# Shaping a nanobody against the acetolactate synthase small subunit

The nanobody in this study covered a mixed surface on the small subunit of acetolactate synthase. Helices supplied a hydrophobic patch of isoleucine, phenylalanine, alanine and leucine, and charged side chains from those helices, nearby loops and a strand bordered it.

Target sequence: MRHIISILVMNEFGVLSRVVGLFSGRGFNIESLNVAETTDPSVSRMTIVSGGDEKILEQITKQLNKLVPVIKVYDFTDEAHIERELAMVKVSATADNRAEILRIIDIFRAKVIDVSPASYTVEVTGDEDKLEAMLELLRPFGIKEIVRTGRIAMARSPKTARSARTRTKKKNTGG

Starting nanobody sequence: EVQLVESGGGVVQPGGSLRLSCVASRIDVGKTAMAWYRQTPGNQRDWLATIVSERLPVYADSVKGRFTVSRDNAKNTVYLQMNSLRPEDTALYYCRDFNDDYWGQGTLVTVSS

Computed backbone of the complex, before any changes:
């Protein structure tokens, strides 16, 4: 089962190693890790995506909460959340396929950020389903390189009355 | 205001067929990556199929060969043709605009004898 864990930590030497050590020490494979400072430069947020046993992850979460520099641990696996990833993809481009590649890029609202005689480098942002769909369509042309940030996640805002969503933007009630 | 309106759900027996429609307003389905999802109670939404402009659609393994996604740009509508329906296909079906996280309200499909 795949898990998304978000951790607020104090920025001190060795914190990253201790957090990662709890996962690796229990045989969890970290599929992605993202770390950056919050609005407070003394505090960072880590986002870890890992597969593994749910019961072992509960033990890891308990151990994380015992680390002094760890401020808070969020488990978004079964909670409503927002997630995004940025990828940069270098795709082979020839005179024969260039127009088709540009059409795919446009449809996914991605951006060409570098051009060479033989390739386009493309920036795309979205959730996992969007990125994988775009990559599958580009794969037949030849993907030369991909650089990904890994997922970041945050909690969705608490539910409130839906009056504001009926204007030109959205309906009040979704599923 | 972007709206996605699904329709065509209903009750059908196992082995039956249904065609779902998703009518979009204020986006152009021919210029947007559109997808179909479904959701059973207590579970997250599952991706089923994606359609882009003139590209081959992409399907989840669970529906490949049984479901077909298509679109009519003149009607600004995306379709999901569902064949050989099974009880496990019972769900609320949604269409989605991948680029801006716009979702429809869903249309219910019930497969039962």
């Amino acid at each position: 089962m795949r898990h998304i864990i978000s951790i607020l930590v104090m920025n001190e030497f060795g914190v990253l190693s201790r957090v990662v050590g709890l996962f690796s020490g229990r045989g969890f494979n970290i599929e992605s890790l993202n770390v950056a400072e919050t609005t407070d430069p003394s505090v960072s947020r880590m986002t870890i995506v890992s597969g593994g046993d749910e019961k072992i992850l509960e033990q890891i979460t308990k151990q994380l909460n015992k680390l002094v520099p760890v401020i808070k641990v969020y488990d978004f696996t079964d909670e409503a959340h927002i997630e995004r990833e940025l990828a940069m993809v270098k795709v082979s481009a020839t005179a024969d396929n260039r127009a088709e590649i540009l059409r795919i890029i446009d449809i996914f609202r991605a951006k060409v950020i570098d051009v060479s005689p033989a390739s386009y480098t493309v920036e795309v942002t979205g959730d996992e389903d969007k990125l994988e769909a775009m990559l599958e369509l580009l794969r037949p042309f030849g993907i030369k390189e991909i650089v990904r940030t890994g997922r970041i996640a945050m909690a969705r805002s608490p539910k409130t009355a839906r009056s504001a969503r009926t204007r030109t933007k959205k309906k009040n009630t979704g599923g | 205001e972007v709206q996605l309106v699904e329709s065509g759900g209903g009750v059908v027996q196992p082995g039956g067929s249904l065609r779902l429609s998703c009518v979009a307003s204020r986006i152009d389905v021919g210029k947007t990556a559109m997808a179909w999802y479904r959701q059973t109670p207590g579970n997250q939404r599952d991706w089923l199929a994606t359609i882009v402009s003139e590209r081959l659609p992409v399907y989840a393994d669970s529906v490949k060969g049984r479901f077909t996604v298509s679109r009519d740009n003149a009607k600004n509508t995306v379709y999901l043709q569902m064949n050989s329906l099974r009880p496990e296909d019972t769900a609320l079906y949604y269409c989605r605009d991948f680029n801006d996280d716009y979702w429809g309200q869903g249309t219910l499909v019930t497969v039962s004898s």

Residues are numbered sequentially along each chain, without an antibody numbering scheme. All structures and binding effects described here were predicted by computer, and none was measured.

At the start, the binder's CDR1 and CDR2 loops met the hydrophobic patch, while CDR3 reached toward the charged border. In the framework, the binder's Tyr37 hydrogen-bonded to the target's Asp129, and its Gln44 to the backbone of the target's Thr77. Each variant was built on the running best, initially this starting design, and compared with it.

## 1. V52L/R96H/N99Q

The binder's Val52, in CDR2, rested against the target's Ile107, Phe108 and Leu137. In CDR3, Arg96 formed a salt bridge with the target's Asp127, while Asn99 lay against the target's Arg109 and hydrogen-bonded to Lys130 and the Ile107 backbone.

The variant underperformed the starting design in silico by a wide margin. It could not be placed reliably on the target. Histidine is shorter than arginine and usually uncharged, and leucine and glutamine each add a carbon to a site that may already have been full. Any of these could have been responsible.

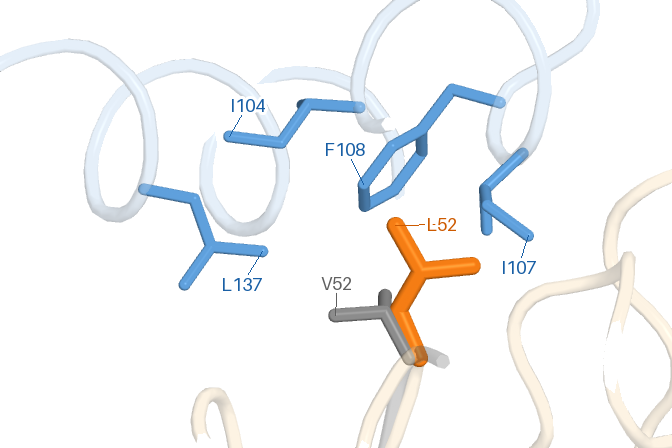
V52L is laid onto the earlier pose near the target's Ile107, Phe108 and Leu137, with the old side chain gray, the new one orange and target residues blue. Here and below, any dashes link polar atoms that lie close in one sampled model; the text goes by what most predictions agree on, which may be fewer bonds.

## 2. S53N/N99Y

The binder's Ser53, in CDR2, had no lasting contact with the target. Asn99 made its hydrogen bonds to the target's Lys130 and Ile107 backbone.

This pair also underperformed heavily in silico, and its binding position was uncertain. Asn99 was the likelier loss, since a tyrosine ring cannot reproduce the short-range donor and acceptor geometry of a small amide.

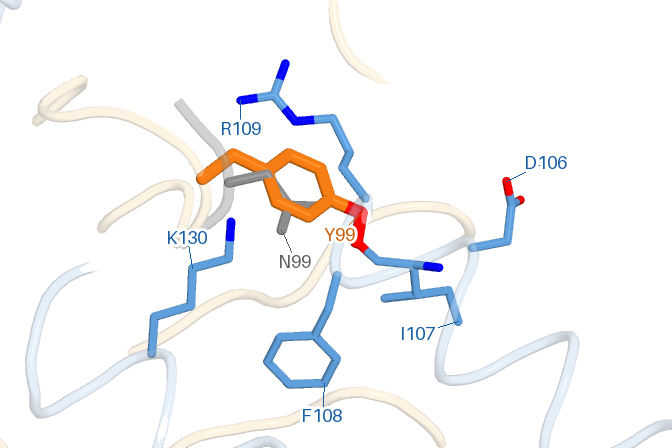
N99Y is shown with the target's Ile107, Phe108, Arg109 and Lys130.

## 3. T32N

The binder's Thr32, in CDR1, only grazed the target's Ile107 and Arg109.

The variant outperformed the starting design in silico and became the running best. Asn32 formed a hydrogen bond with the target's Arg109. With no other mutation present, the gain belonged to this one, probably because the amide reaches farther than threonine's hydroxyl and offers arginine a good acceptor.

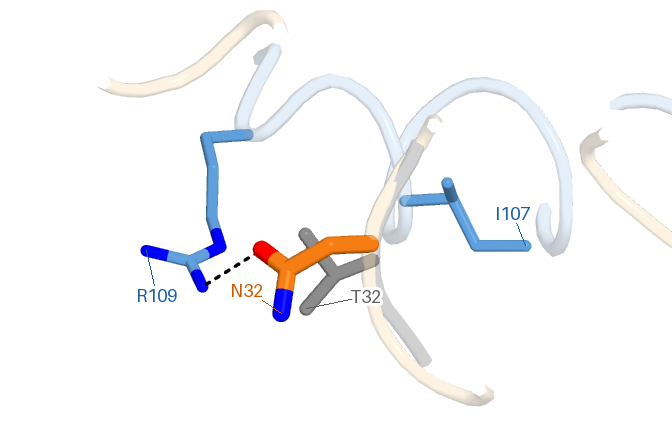
T32N is shown beside the target's Ile107 and Arg109.

## 4. A33P/F98M

The binder's Ala33, in CDR1, touched the target's Phe108. Phe98, in CDR3, lay against the target's Asp129, Lys130 and Ala133.

Together the mutations outperformed the running best in silico, and both were carried forward. Pro33 contacted the target's Ile107 as well as Phe108, and Met98 kept the partners of Phe98. Elsewhere, the binder's Thr50, Leu56 and Asn99 gained contact with the target's Ala133, Leu137 and Phe108, respectively. Proline's nonpolar ring and methionine's flexibility may have allowed closer seating, though their contributions could not be separated.

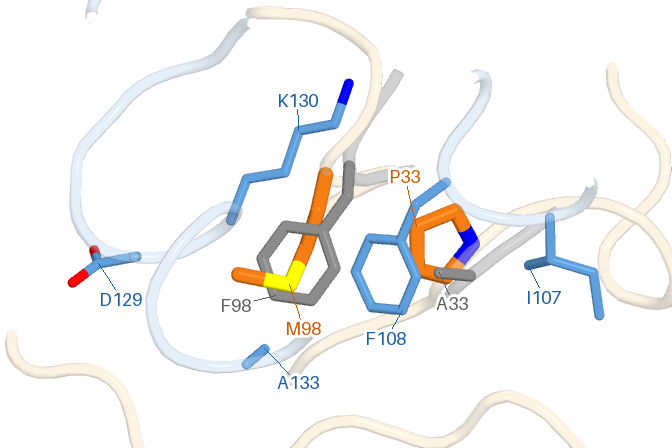
A33P and F98M are shown with the target's Ile107, Phe108, Asp129, Lys130 and Ala133.

## 5. G30D/N32G/D101L

In the binder's CDR1, Gly30 brushed the target's Ile107, and Asn32 hydrogen-bonded to Arg109. The binder's Asp101, in CDR3, formed salt bridges with the target's Arg84 and Arg156, while sitting close to the like-charged Asp127.

In silico, the variant fell far short of the running best, and no dependable pose emerged. Glycine has no side chain to bond with, and leucine cannot pair with arginine's charge. Those losses plausibly outweighed any relief of repulsion from the target's Asp127.

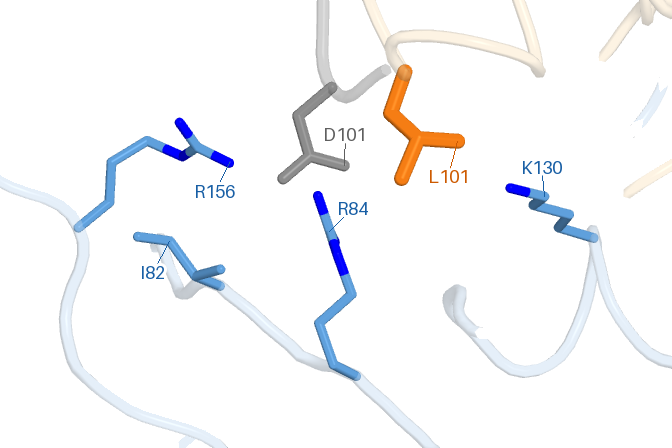
D101L is laid onto the earlier pose near the target's Arg84 and Arg156.

## 6. D28I/L56A/M98F

The binder's Asp28, in CDR1, had no regular partner on the target. Leu56, in CDR2, leaned on the target's Ile104 and Leu137, and Met98 on Asp129, Lys130 and Ala133.

The combination underperformed sharply in silico. Phe98 kept the same partners, but the pose moved, and neither Ile28 nor Ala56 held a contact. The binder's Thr50 left the target's Ala133 and its Val58 left Glu136 and Leu137, although its Arg55 reached Leu137. Weaker CDR2 packing may explain the decline, without revealing which mutation caused it.

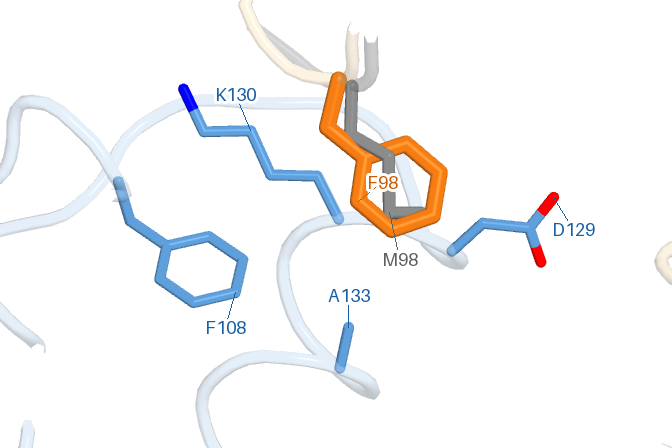
M98F is shown among the target's Phe108, Asp129, Lys130 and Ala133.

## 7. V52M/N99Y

The binder's Val52 sat against the target's Ile107, Phe108 and Leu137. Asn99 touched the target's Phe108 and Arg109 and retained its hydrogen bonds.

The result was a large underperformance in silico, with no trustworthy placement. Both replacements were bigger than the originals, so crowding around the target's Ile107 and Phe108 was a reasonable inference, alongside loss of the amide.

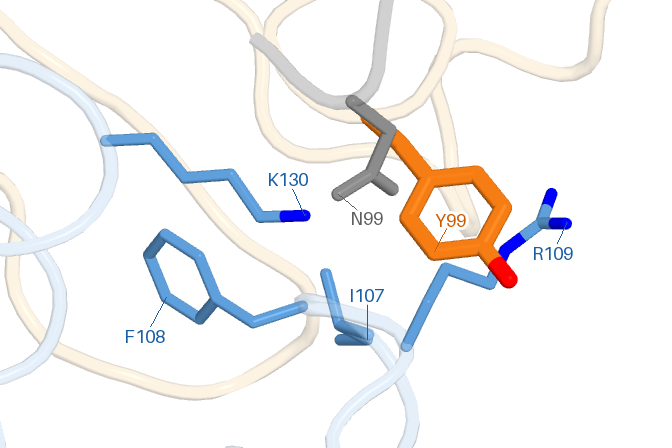
N99Y is laid onto the earlier pose beside the target's Ile107, Phe108, Arg109 and Lys130.

## 8. N99Y/D101W

Both mutations fell in the binder's CDR3, where Asn99 bonded to the target's Lys130 and Ile107 backbone, and Asp101 paired with Arg84 and Arg156.

This variant greatly underperformed the running best in silico and found no well-defined position. Aromatic rings can stack against arginine, but here they apparently could not stand in for compact polar groups.

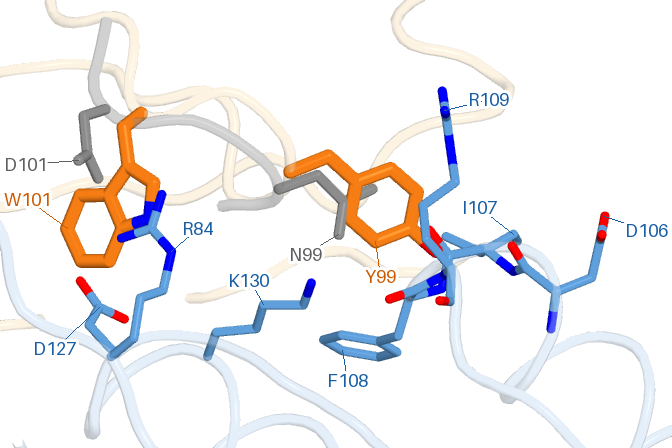
N99Y and D101W are laid onto the earlier pose near the target's Arg84, Ile107, Arg109, Asp127 and Lys130.

## 9. N32T/P33V

The binder's Asn32 hydrogen-bonded to the target's Arg109, and Pro33 nestled against Ile107 and Phe108.

The pair underperformed in silico, though less severely than the earlier setbacks. Val33 kept proline's partners, but Thr32 only skimmed the target's Ile107 and Arg109. The binder's Asp100 gained a salt bridge with Arg109. Its Asn99 gained a bond to the target's Phe108 backbone but lost its packing there and its bond to Lys130, and Met98 left the target's Ala133. The outcome fitted the advantage of Asn32 in variant 3, although valine may have contributed.

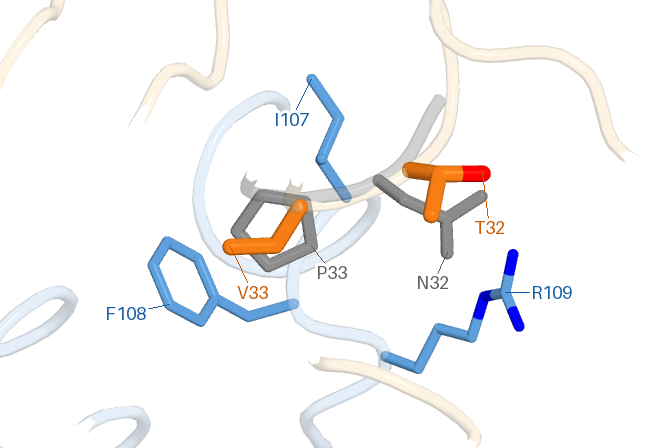
N32T and P33V are shown with the target's Ile107, Phe108 and Arg109.

## 10. D28I/L56A

These mutations repeated variant 6 with Met98 left in place. The binder's Asp28 lacked a steady contact, while Leu56 touched the target's Ile104 and Leu137.

Again the variant underperformed by a wide margin in silico, this time without a reliable pose. M98F was therefore not needed for the decline. Trimming Leu56 could have cost packing, or Ile28 could have disturbed CDR1 in a way the contacts did not show.

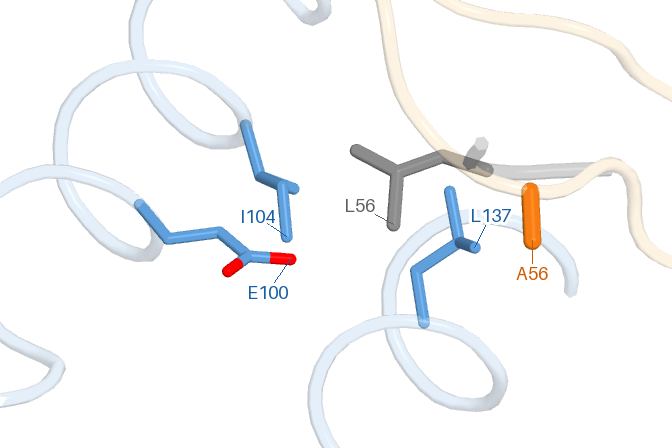
L56A is laid onto the earlier pose near the target's Glu100, Ile104 and Leu137.

## 11. V58N/R96N

The binder's Val58, in CDR2, lay against the target's Glu136 and Leu137, and Arg96 paired with the target's Asp127.

In silico this variant underperformed badly, and its placement remained unresolved. Asparagine probably suited neither site, being polar beside the target's Leu137 and too short and uncharged to preserve the salt bridge.

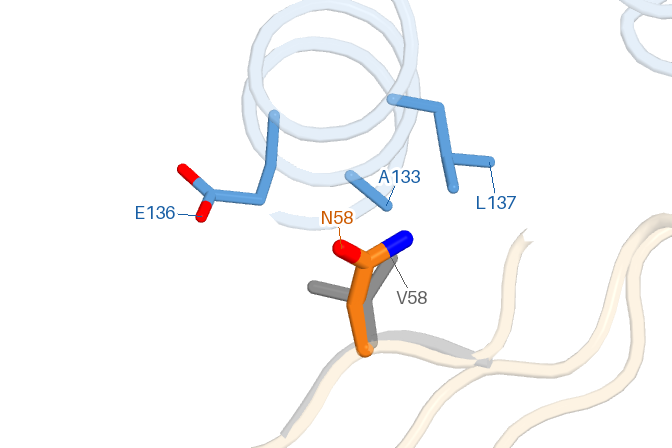
V58N is laid onto the earlier pose beside the target's Ala133, Glu136 and Leu137.

## 12. V52L/M98W/D101Y

The binder's Val52 occupied the hydrophobic patch, Met98 lay along the target's Asp129, Lys130 and Ala133, and Asp101 paired with the target's Arg84 and Arg156.

The variant ranked far below the running best in silico, with no credible pose. Every replacement added bulk, and tyrosine also removed a negative charge, so crowding and lost charge pairing were both possible causes.

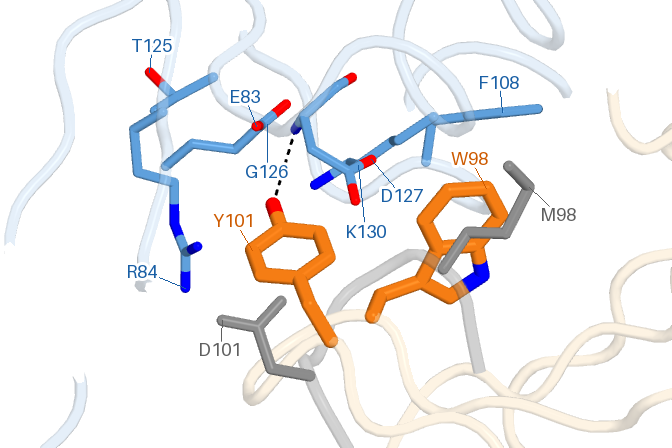
M98W and D101Y are shown with the target's Arg84, Phe108, Asp127 and Lys130.

## 13. G30S/L56A/P57K

The binder's Gly30 lightly touched the target's Ile107. In CDR2, Leu56 rested on the target's Ile104 and Leu137, and Pro57 just reached Leu137.

This variant outperformed the running best in silico and replaced it. Ser30 still only brushed the target's Ile107, Ala56 grazed Glu100 and Leu137, and Lys57 grazed Leu137. The pose shifted, bringing the binder's Val58 onto the target's Ala133 and easing its Asn99 off Phe108. These contacts did not clearly explain the gain, though removing a proline may have let CDR2 resettle. Leu56 was dispensable in this setting, which turned suspicion toward D28I in variants 6 and 10.

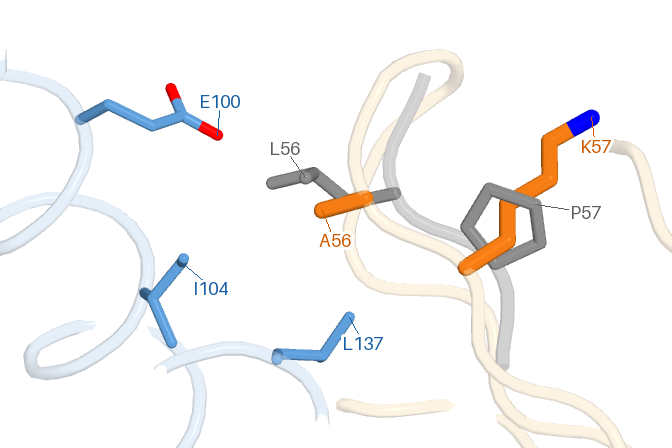
L56A and P57K are shown with the target's Glu100, Ile104 and Leu137.

## 14. R26Q/S53N/D101W

Neither the binder's Arg26, in CDR1, nor its Ser53 had a persistent target contact. Asp101 still paired with the target's Arg84 and Arg156.

The variant markedly underperformed the new running best in silico. Gln26 and Asn53 found no partners, and Trp101 merely brushed the target's Arg84. In the shifted pose, the binder's Arg96 gained a salt bridge with the target's Asp129, while Met98 lost contact with Ala133. The missing charge at binder position 101 was the likeliest cause.

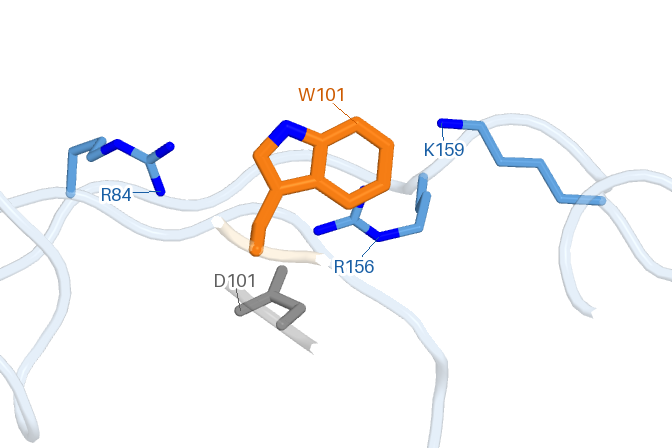
D101W is shown near the target's Arg84, Arg156 and Lys159.

## 15. R26K/D101E

The binder's Arg26 had no steady partner, whereas Asp101 bridged the target's Arg84 and Arg156 near Asp127.

The variant roughly matched the running best in silico and was not carried forward. Lys26 made no lasting contact, and Glu101 preserved the salt bridges despite a shift in pose. This suggested that charge mattered more than exact length at binder position 101.

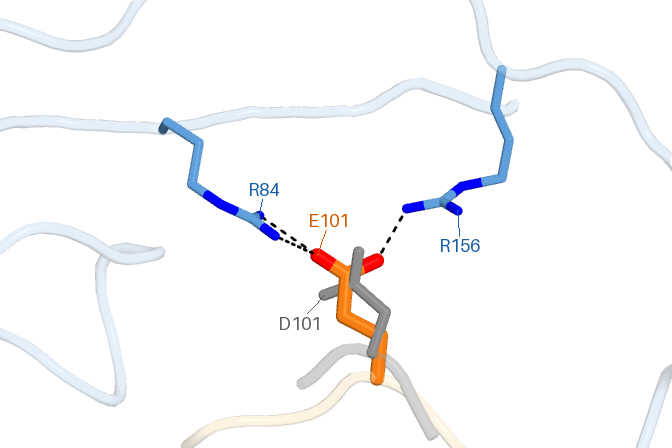
D101E is shown with the target's Arg84 and Arg156.

## 16. R26K

This variant changed only the binder's Arg26, which did not regularly touch the target.

It performed about level with the running best in silico, and Arg26 was retained. The pose shifted, but Lys26 likewise found no partner. Since R26K was about neutral alone, D101E had probably been about neutral too.

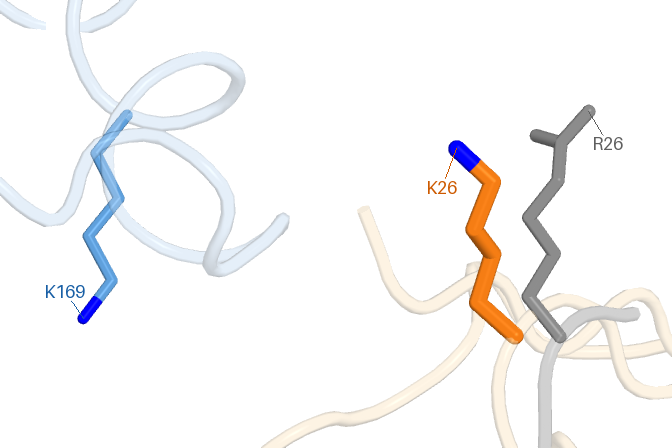
R26K is shown with the target's Lys169.

## The final design and what the target favored

Variant 13 was the overall best, carrying G30S/T32N/A33P/L56A/P57K/F98M. It far outperformed the starting design in silico, and its interface was predicted with confidence.

Final nanobody sequence: EVQLVESGGGVVQPGGSLRLSCVASRIDVSKNPMAWYRQTPGNQRDWLATIVSERAKVYADSVKGRFTVSRDNAKNTVYLQMNSLRPEDTALYYCRDMNDDYWGQGTLVTVSS

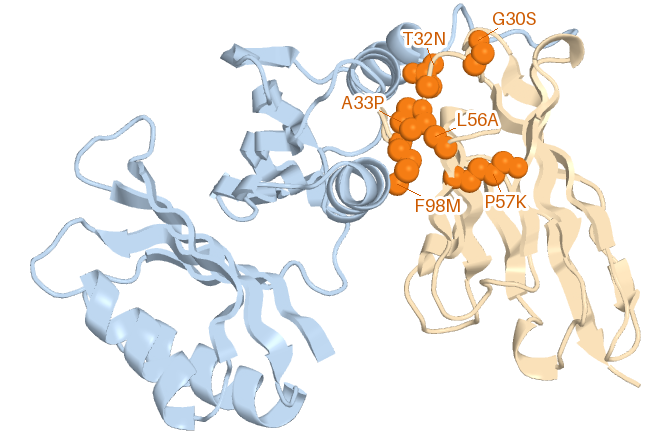
The final complex is shown with the target pale blue, the binder pale orange and side chains that differ from the start as orange spheres.

The predictions favored compact nonpolar side chains over the target's Ile107, Phe108, Ala133 and Leu137. The binder's Pro33, Val52 and Val58 filled this role, helped by Thr50 and a flexible Met98, while its framework Tyr37 and Gln44 kept their hydrogen bonds.

Around that patch, the predictions favored matched polar groups. Binder position 32 suited an asparagine facing the target's Arg109, the only gain traced to a single mutation. Position 99 suited a small amide bonding to the target's Lys130 and Ile107 backbone, position 96 an arginine opposite the target's Asp127, and position 101 an aspartate or glutamate facing the target's Arg84 and Arg156.

The changes to avoid, on these predictions, were enlarging the binder's Val52 or Asn99, removing the charge at 96 or 101, and possibly placing isoleucine at 28. Each was tried only alongside other mutations, so these cautions remained inferences.